A phenylalanine sits on a strand in the middle of this binding site, with other hydrophobic side chains nearby and lysines and arginines around them. It belongs to the target, small ribosomal subunit protein bS16 from the Patescibacteria group, and the binder is a nanobody. All structures and binding outcomes here are computational predictions, and none has been measured.

Target sequence: MLVIKLHRVGVRRKTFYRIVVVDKKVKKGGKNLDILGFWQPSKDYKKIDTTKVKSWQAQGAKLSKGVTALISQLHK

Starting nanobody: QVQLQESGGGLVQPGGSLRLSCAASGSDAIIYIMGWYRQVPGKERELVATIFKDGDTDFADSARGRFTISRGNAKNTVYLQMNNLKPEDTAVYYCWSLWYLGGFADTWGQGTQVTVSS

A model of the two together, with the target as the first chain:
């Protein structure tokens, strides 16, 4: 099952996140299939490749709740 | 295709200083984030400092007040100035970057050893 999710970078609770595509059938520690952007919550700063998000969704990828929320904050 | 080349590691006594450099190379890529991690054998890599494209910076609690991160005039080189070094700062320091060129990707450097010992 393909999922688009947030991946925390670093060992701190308040760092930033990469937006990544993973296959949930691969055990933890597996490689990300793609990087679609980033989010820095403390600055409310994000960059998301929405074209690639749509492409992965067409291939059956599901959005995590966190990614769904981020995308809803973009102008449609 | 951003490649990172680190330099500046070495052996210093407690209380000493080192300046690490990270040179990024890659045509036309937009570099959104550069930063420094460190790793002690047997432990996960730990974020030390980051600098964003707009010049904003952030630091791990262990580094705050002792380390500074800056960018060179050409924006393709990042420096980590480490002051008042402690034995606990001994680690391999890695440069890392998140960048965009037709897609997002990240790159790690090869690492540079910093050893703080009397």
């Amino acid at each position: 099952m393909l999922v688009i999710k947030l991946h925390r970078v670093g060992v701190r609770r308040k760092t930033f996140y990469r937006i990544v595509v993973v296959d949930k059938k691969v055990k933890k520690g597996g490689k990300n299939l793609d990087i679609l952007g980033f989010w820095q919550p403390s600055k409310d700063y994000k960059k998301i490749d929405t074209t690639k998000v749509k492409s992965w969704q067409a291939q059956g990828a599901k959005l995590s709740k966190g990614v769904t929320a981020l995308i809803s904050q973009l102008h449609k | 295709q951003v490649q990172l080349q680190e330099s500046g590691g070495g052996l210093v006594q407690p209380g000493g200083s080192l300046r690490l450099s990270c040179a990024a190379s890659g045509s036309d890529a937009i570099i959104y984030i550069m930063g420094w991690y460190r790793q002690v054998p047997g432990k996960e890599r730990e974020l030390v400092a980051t600098i964003f494209k707009d010049g904003d910076t952030d630091f791990a609690d262990s580094a705050r007040g002792r380390f500074t991160i800056s960018r060179g005039n050409a924006k393709n080189t990042v420096y980590l100035q480490m002051n008042n070094l402690k034995p606990e700062d001994t680690a391999v320091y890695y440069c890392w970057s998140l960048w965009y060129l037709g897609g997002f990707a990240d790159t790690w450097g090869q690492g540079t050893q910093v050893t703080v010992s009397s």

Numbering is sequential along each chain, and mutations are always in the binder. That phenylalanine is target Phe16, and the starting nanobody, our initial lead, meets it with Ile33 (CDR1), Phe52 (CDR2) and Trp96 (CDR3). Each mutant is made from the current lead and compared with it.

Asp58→Tyr, in CDR2, leaves predicted affinity about the same. The aspartate only grazes target Lys14, whereas the tyrosine lies against target Lys14, Thr15 and Phe16 and hydrogen-bonds to Gln40. Neighboring binder residues gain packing too, while binder Phe104 loses target Ile35. The added contacts bring no clear benefit, so the mutation is not kept.

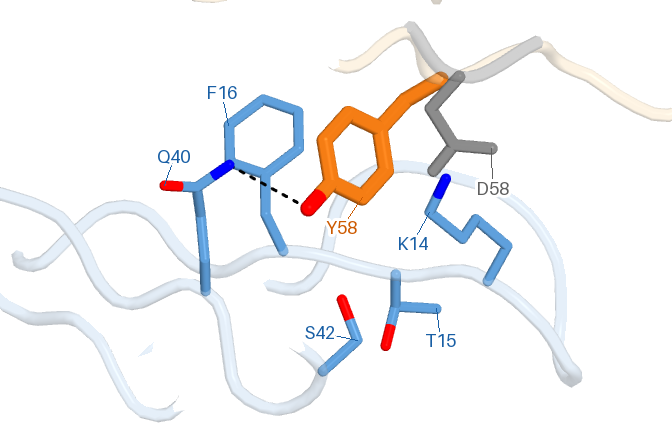
Asp58→Tyr with the old binder laid onto the new pose, showing the old side chain in gray, the new in orange, and target Lys14, Thr15, Phe16 and Gln40 in blue. In every panel, a dashed line is a polar contact in that particular model; the discussion ignores those that don't recur across predictions.

Gly102→Asp with Asp106→Tyr, both in CDR3, is predicted to impair binding. Tyr106 still touches target Ile35 but replaces the salt bridge to target Arg18 with simple packing, and Asp102 hardly reaches target Lys52. Either the lost charge pair or the loss of a flexible glycine could be responsible.

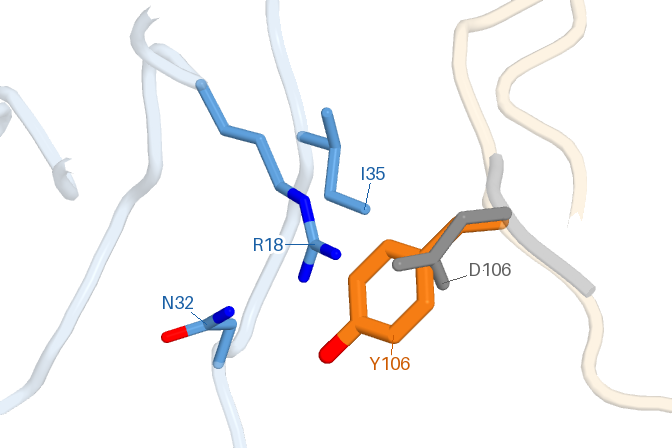
Asp106→Tyr beside target Arg18, Asn32 and Ile35.

With Leu98→Ser in CDR3, the modelled interface deteriorates. The leucine rests on target Ile35 and Phe38, a hydrophobic surface that a small polar serine would probably cover poorly. The mutant cannot be placed reliably on the target, so its own contacts are unknown.

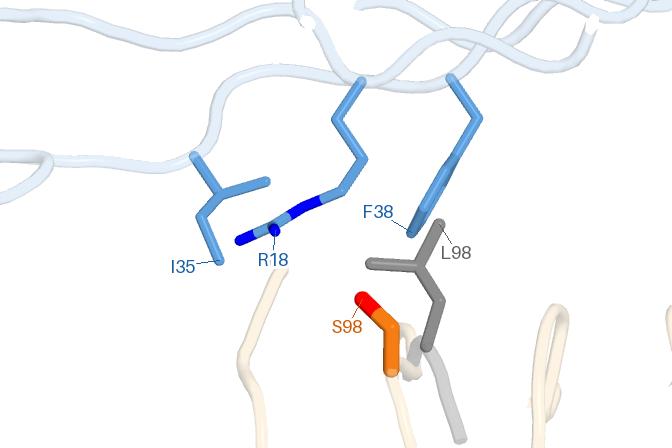
Leu98→Ser with target Arg18, Ile35 and Phe38.

For Asp56→Ser in CDR2 plus Asp106→Gly, predicted affinity is lower. The aspartates give up their salt bridges to target Lys43 and Arg18, respectively. Ser56 hydrogen-bonds to target Gln40, and binder Phe52 and Asp54 pick up target Tyr45, but this apparently does not make up for removing acids from a basic rim.

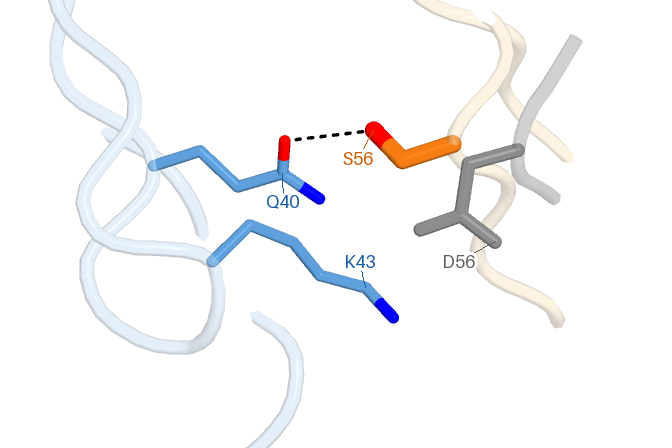
Asp56→Ser near target Gln40 and Lys43.

Thr50→Val and Asp58→Asn in CDR2, together with Phe104→Met in CDR3, are predicted to improve binding, and this mutant becomes the current lead. Val50 swaps a hydroxyl for a methyl and settles against target Phe16. Asn58 also touches that ring and hydrogen-bonds to the backbone of target Lys14.

Met104 gives up target Ile35 and Phe38 but keeps Leu36, Gly37, Lys47 and Asp49, and its backbone now hydrogen-bonds to target Asp49 and Lys52. A flexible side chain may let the loop sit closer. The three mutations share the credit, and the gain comes even though binder Asp106 loses its salt bridge to target Arg18.

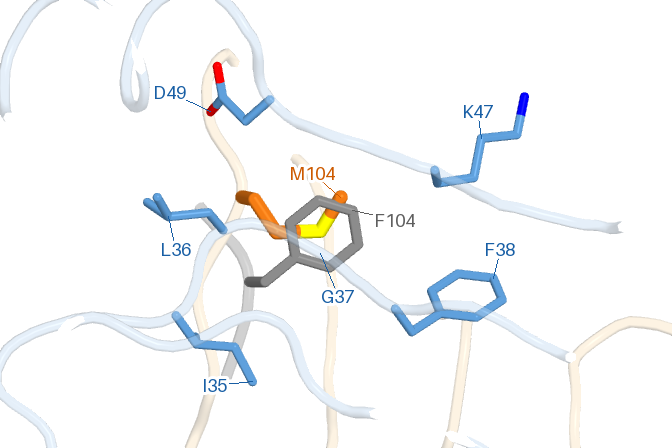
Phe104→Met among target Ile35, Leu36, Gly37, Phe38, Lys47 and Asp49.

Phe52→Leu lowers predicted affinity. The phenylalanine spans target Phe16, Phe38 and Gln40, while the leucine reaches only Gln40, and binder Asn58 loses its hydrogen bond to the target backbone as well. Hydrophobicity alone seems insufficient here, probably because it takes a broad ring to meet both target aromatics.

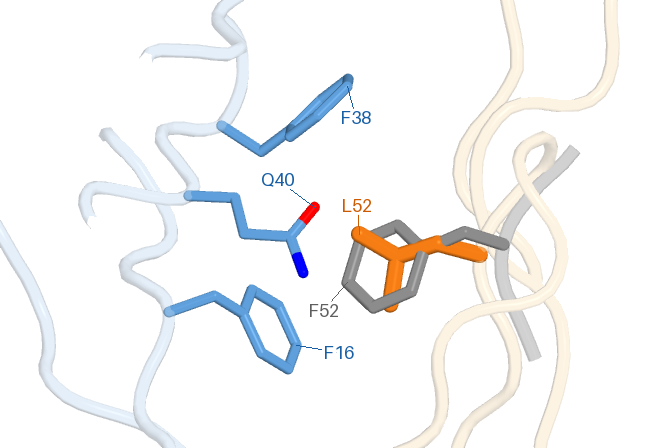
Phe52→Leu facing target Phe16, Phe38 and Gln40.

When Tyr32→Leu in CDR1 is paired with Leu98→Phe, the modelled interface deteriorates. Position 32 keeps target Phe38 but trades Lys47 for Phe16, and Phe98 adds target Phe16 and Arg18. Meanwhile binder Ile33 loses target Phe38 and binder Val50 loses target Phe16, which suggests that moving the bulk around displaces useful packing.

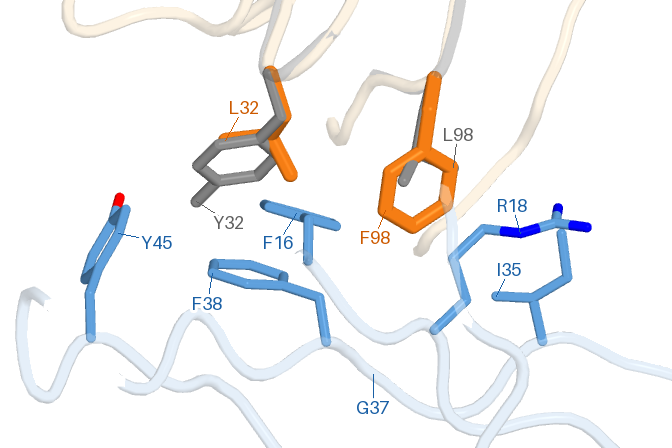
Leu98→Phe and Tyr32→Leu, with the old binder laid onto the new pose, near target Phe16, Arg18, Ile35 and Phe38.

Leu101→Ser, in CDR3, makes no appreciable difference to predicted affinity and is not carried forward. Neither side chain has a lasting contact with the target, which likely explains why a substitution that is costly at position 98 is tolerated here.

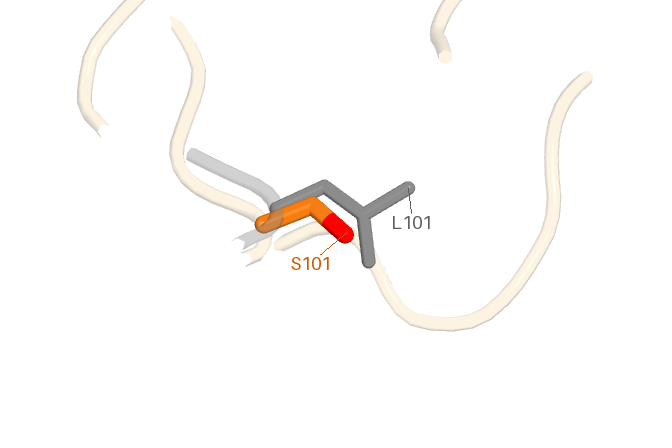
Leu101→Ser, with no target residue close enough to draw.

The combination of Asp56→Arg, Thr57→Asp and Asp106→Asn is predicted to impair binding severely. In the current lead, Asp56 pairs with target Lys14, and the Thr57 backbone hydrogen-bonds to that lysine. Asp57 takes over the salt bridge, but Arg56 puts a positive charge against target Lys43, which loses its pairing with binder Asp54. Asn106 keeps the contact with target Ile35. Charge repulsion is a plausible cause, though it is not isolated.

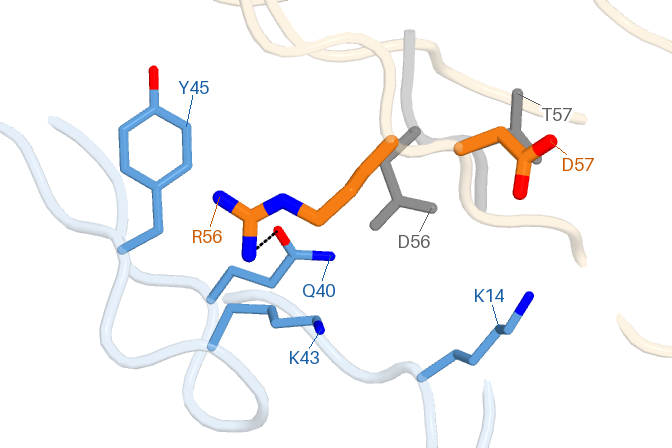
Asp56→Arg and Thr57→Asp with target Lys14, Gln40, Lys43 and Tyr45.

With Asp54→Glu in CDR2 and Trp99→Tyr in CDR3, predicted affinity is higher, and both join the current lead. Position 54 exchanges its salt bridge to target Lys43 for packing and a hydrogen bond with target Tyr45, perhaps helped by the extra methylene. Position 99 has no persistent target contact before or after. The visible change is at 54, but an indirect contribution from Tyr99 remains possible.

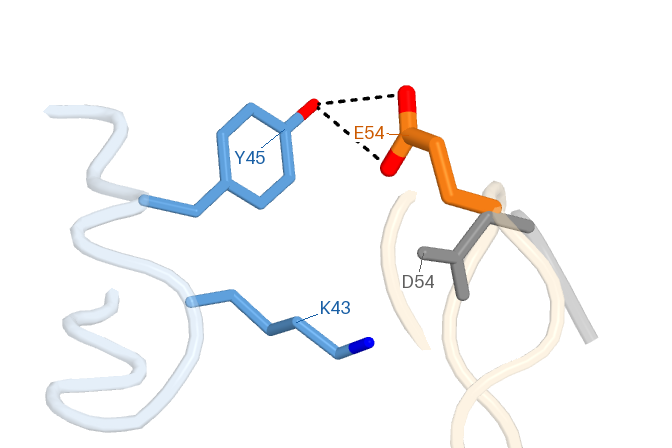
Asp54→Glu beside target Lys43 and Tyr45.

Tyr32→Gln, Phe52→Tyr and Ala105→Leu together make the modelled interface deteriorate sharply, leaving no dependable binding orientation. In the current lead, Tyr32 and Phe52 both touch target Phe38, while Ala105 in CDR3 just brushes target Ile35. Altering both aromatics may undo the central packing, but the blame cannot be divided.

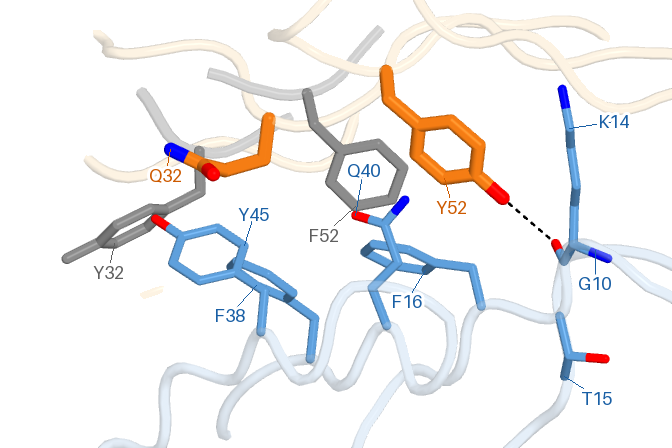
Phe52→Tyr and Tyr32→Gln near target Phe16, Phe38, Gln40 and Tyr45.

A mutant carrying Tyr32→Trp, Phe52→Tyr and Asp106→Glu has lower predicted affinity. Both new rings keep the old partners, and Glu106 restores the salt bridge to target Arg18. However, binder Val50 and Asn58 lose target Phe16 as binder Trp96 gains it. The larger side chains may shift CDR2, although the contacts give no clear explanation.

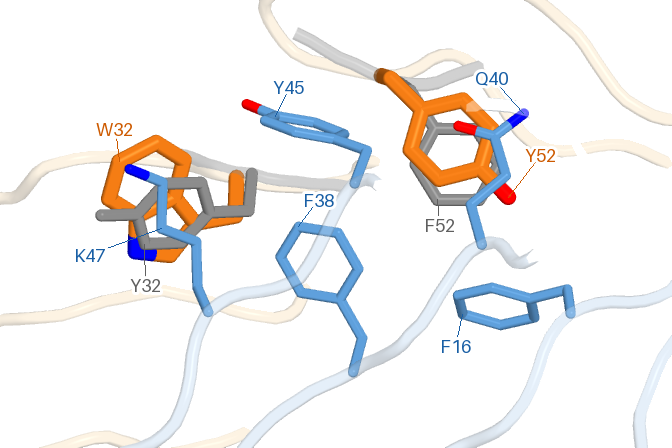
Phe52→Tyr and Tyr32→Trp with target Phe16, Phe38, Gln40, Tyr45 and Lys47.

Asn58→Asp plus Tyr100→Arg is predicted to impair binding. In CDR3, Arg100 forms a salt bridge with target Asp49, which the tyrosine scarcely reaches. Asp58 touches target Lys14 but loses both the hydrogen bond to its backbone and the packing with target Phe16, and these losses may outweigh the new charge pair.

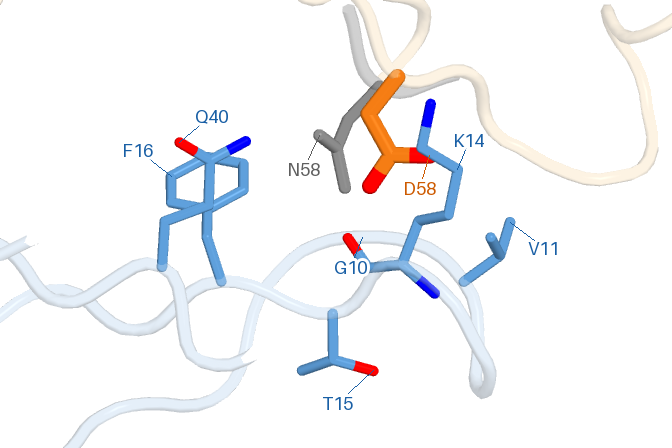
Asn58→Asp among target Gly10, Val11, Lys14, Thr15, Phe16 and Gln40.

Phe52→Trp with Met104→Asn lowers predicted affinity greatly, and no reliable complex emerges. Tryptophan may be too large for the space that Phe52 occupies by target Phe16 and Phe38, and asparagine too short and polar to replace methionine along target Leu36 and Gly37. Either mutation, or both, could be at fault.

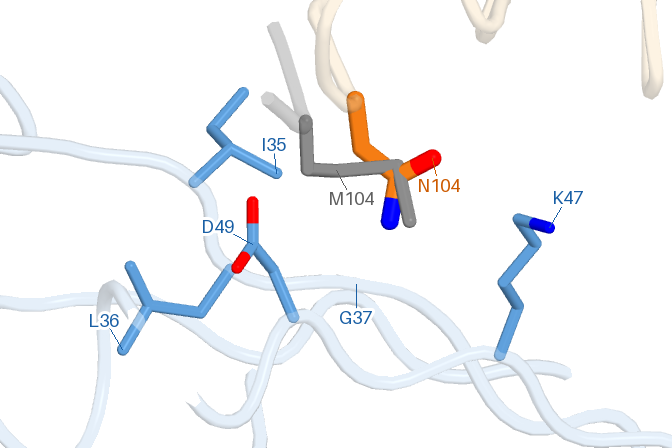
Met104→Asn with target Ile35, Leu36, Gly37, Lys47 and Asp49.

With Asn58→Asp alone, the modelled interface deteriorates. The hydrogen bond to the backbone of target Lys14 and the packing with target Phe16 disappear again, leaving only glancing contact with target Lys14 and Thr15. Asparagine can donate a hydrogen bond where a charged aspartate cannot, so the amide probably suits this spot better despite the nearby lysine.

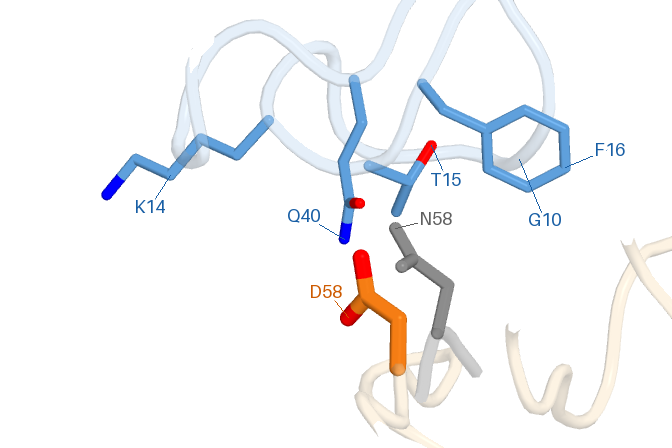
Asn58→Asp near target Gly10, Lys14, Thr15, Phe16 and Gln40.

Tyr32→Gln with Asp106→Met gives much lower predicted affinity, and the nanobody no longer settles into a trustworthy position. The mutations remove the ring lying against target Phe38 and Lys47 and the acid beside target Ile35. Both mutants containing Gln32 fare very badly, which points toward the tyrosine, although neither tests it alone.

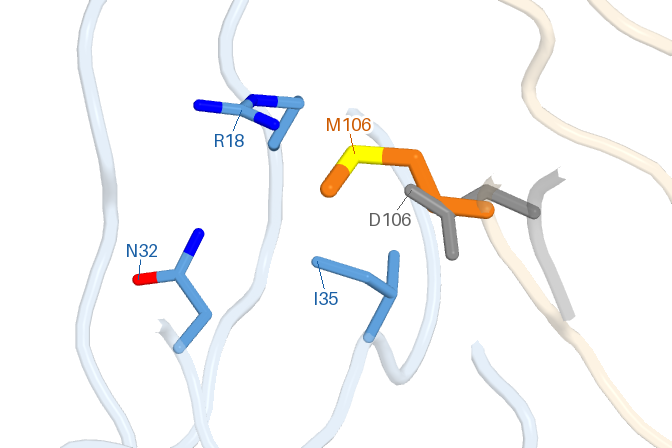
Asp106→Met near target Arg18, Asn32 and Ile35.

After Glu54→Pro, the modelled interface improves, and the proline enters the current lead. It gives up the hydrogen bond to target Tyr45 but still lies against that residue, and binder Phe52 now reaches Tyr45 too. The hydrogen bond thus appears dispensable. Proline offers a compact nonpolar face and may hold CDR2 in a suitable shape.

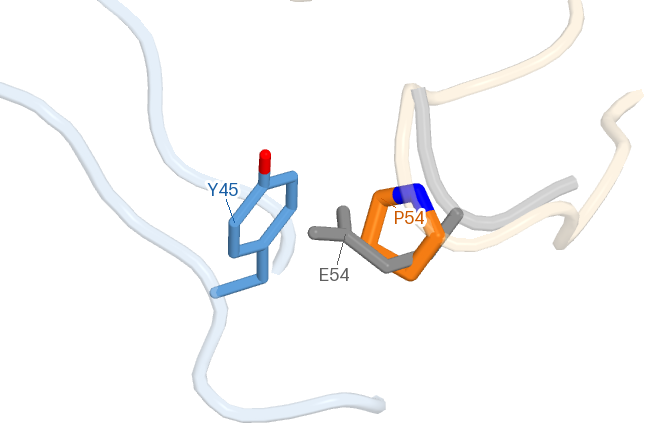
Glu54→Pro beside target Tyr45.

Pro54→Ser, Asn58→Asp and Met104→Phe are together predicted to impair binding. Ser54 loses target Tyr45, Asp58 loses the hydrogen bond to target Lys14, and Phe104 regains broader packing without the backbone hydrogen bonds. Binder Phe52 also lets go of target Phe38 and Tyr45. Asp58 is unfavorable by itself, so the share of the other two is uncertain.

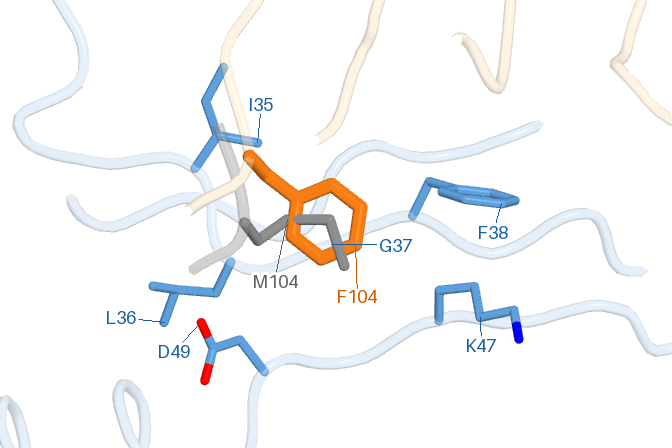
Met104→Phe among target Ile35, Leu36, Gly37, Phe38, Lys47 and Asp49.

The best design overall carries Thr50→Val, Asp54→Pro, Asp58→Asn, Trp99→Tyr and Phe104→Met. Its interface is modelled with confidence, and its predicted affinity is much higher than that of the starting nanobody.

Final sequence: QVQLQESGGGLVQPGGSLRLSCAASGSDAIIYIMGWYRQVPGKERELVAVIFKPGDTNFADSARGRFTISRGNAKNTVYLQMNNLKPEDTAVYYCWSLYYLGGMADTWGQGTQVTVSS

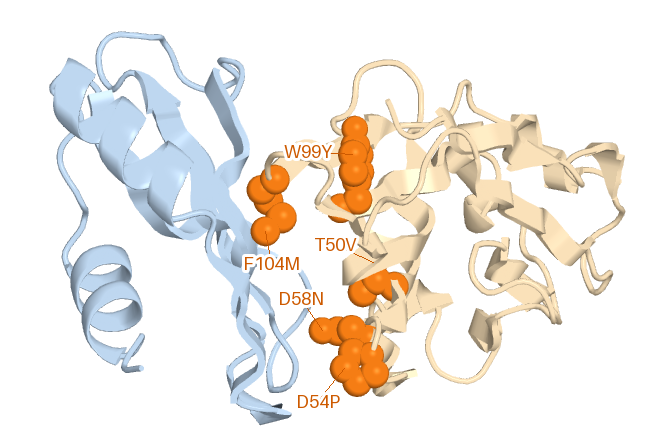
The final complex, with the target in pale blue, the binder in pale orange and the side chains that differ from the start as orange spheres.

The predictions favor a closely fitted hydrophobic center over target Phe16, Ile35 and Phe38, built from binder Tyr32, Phe52 and Leu98 with support from Ile33, Val50 and Trp96. Around it they favor a proline at 54 against target Tyr45, an amide at 58 for the backbone of target Lys14, and probably a flexible methionine at 104 and an acid at 56 between target Lys14 and Lys43. They argue against shrinking, enlarging or adding polarity to the central residues at 32, 52 and 98, though most of those mutations appear only in combinations. They also count against aspartate at 58, and tentatively against positive charge at 56. An extra salt bridge at the rim does not appear worth any loss of fit around target Phe16.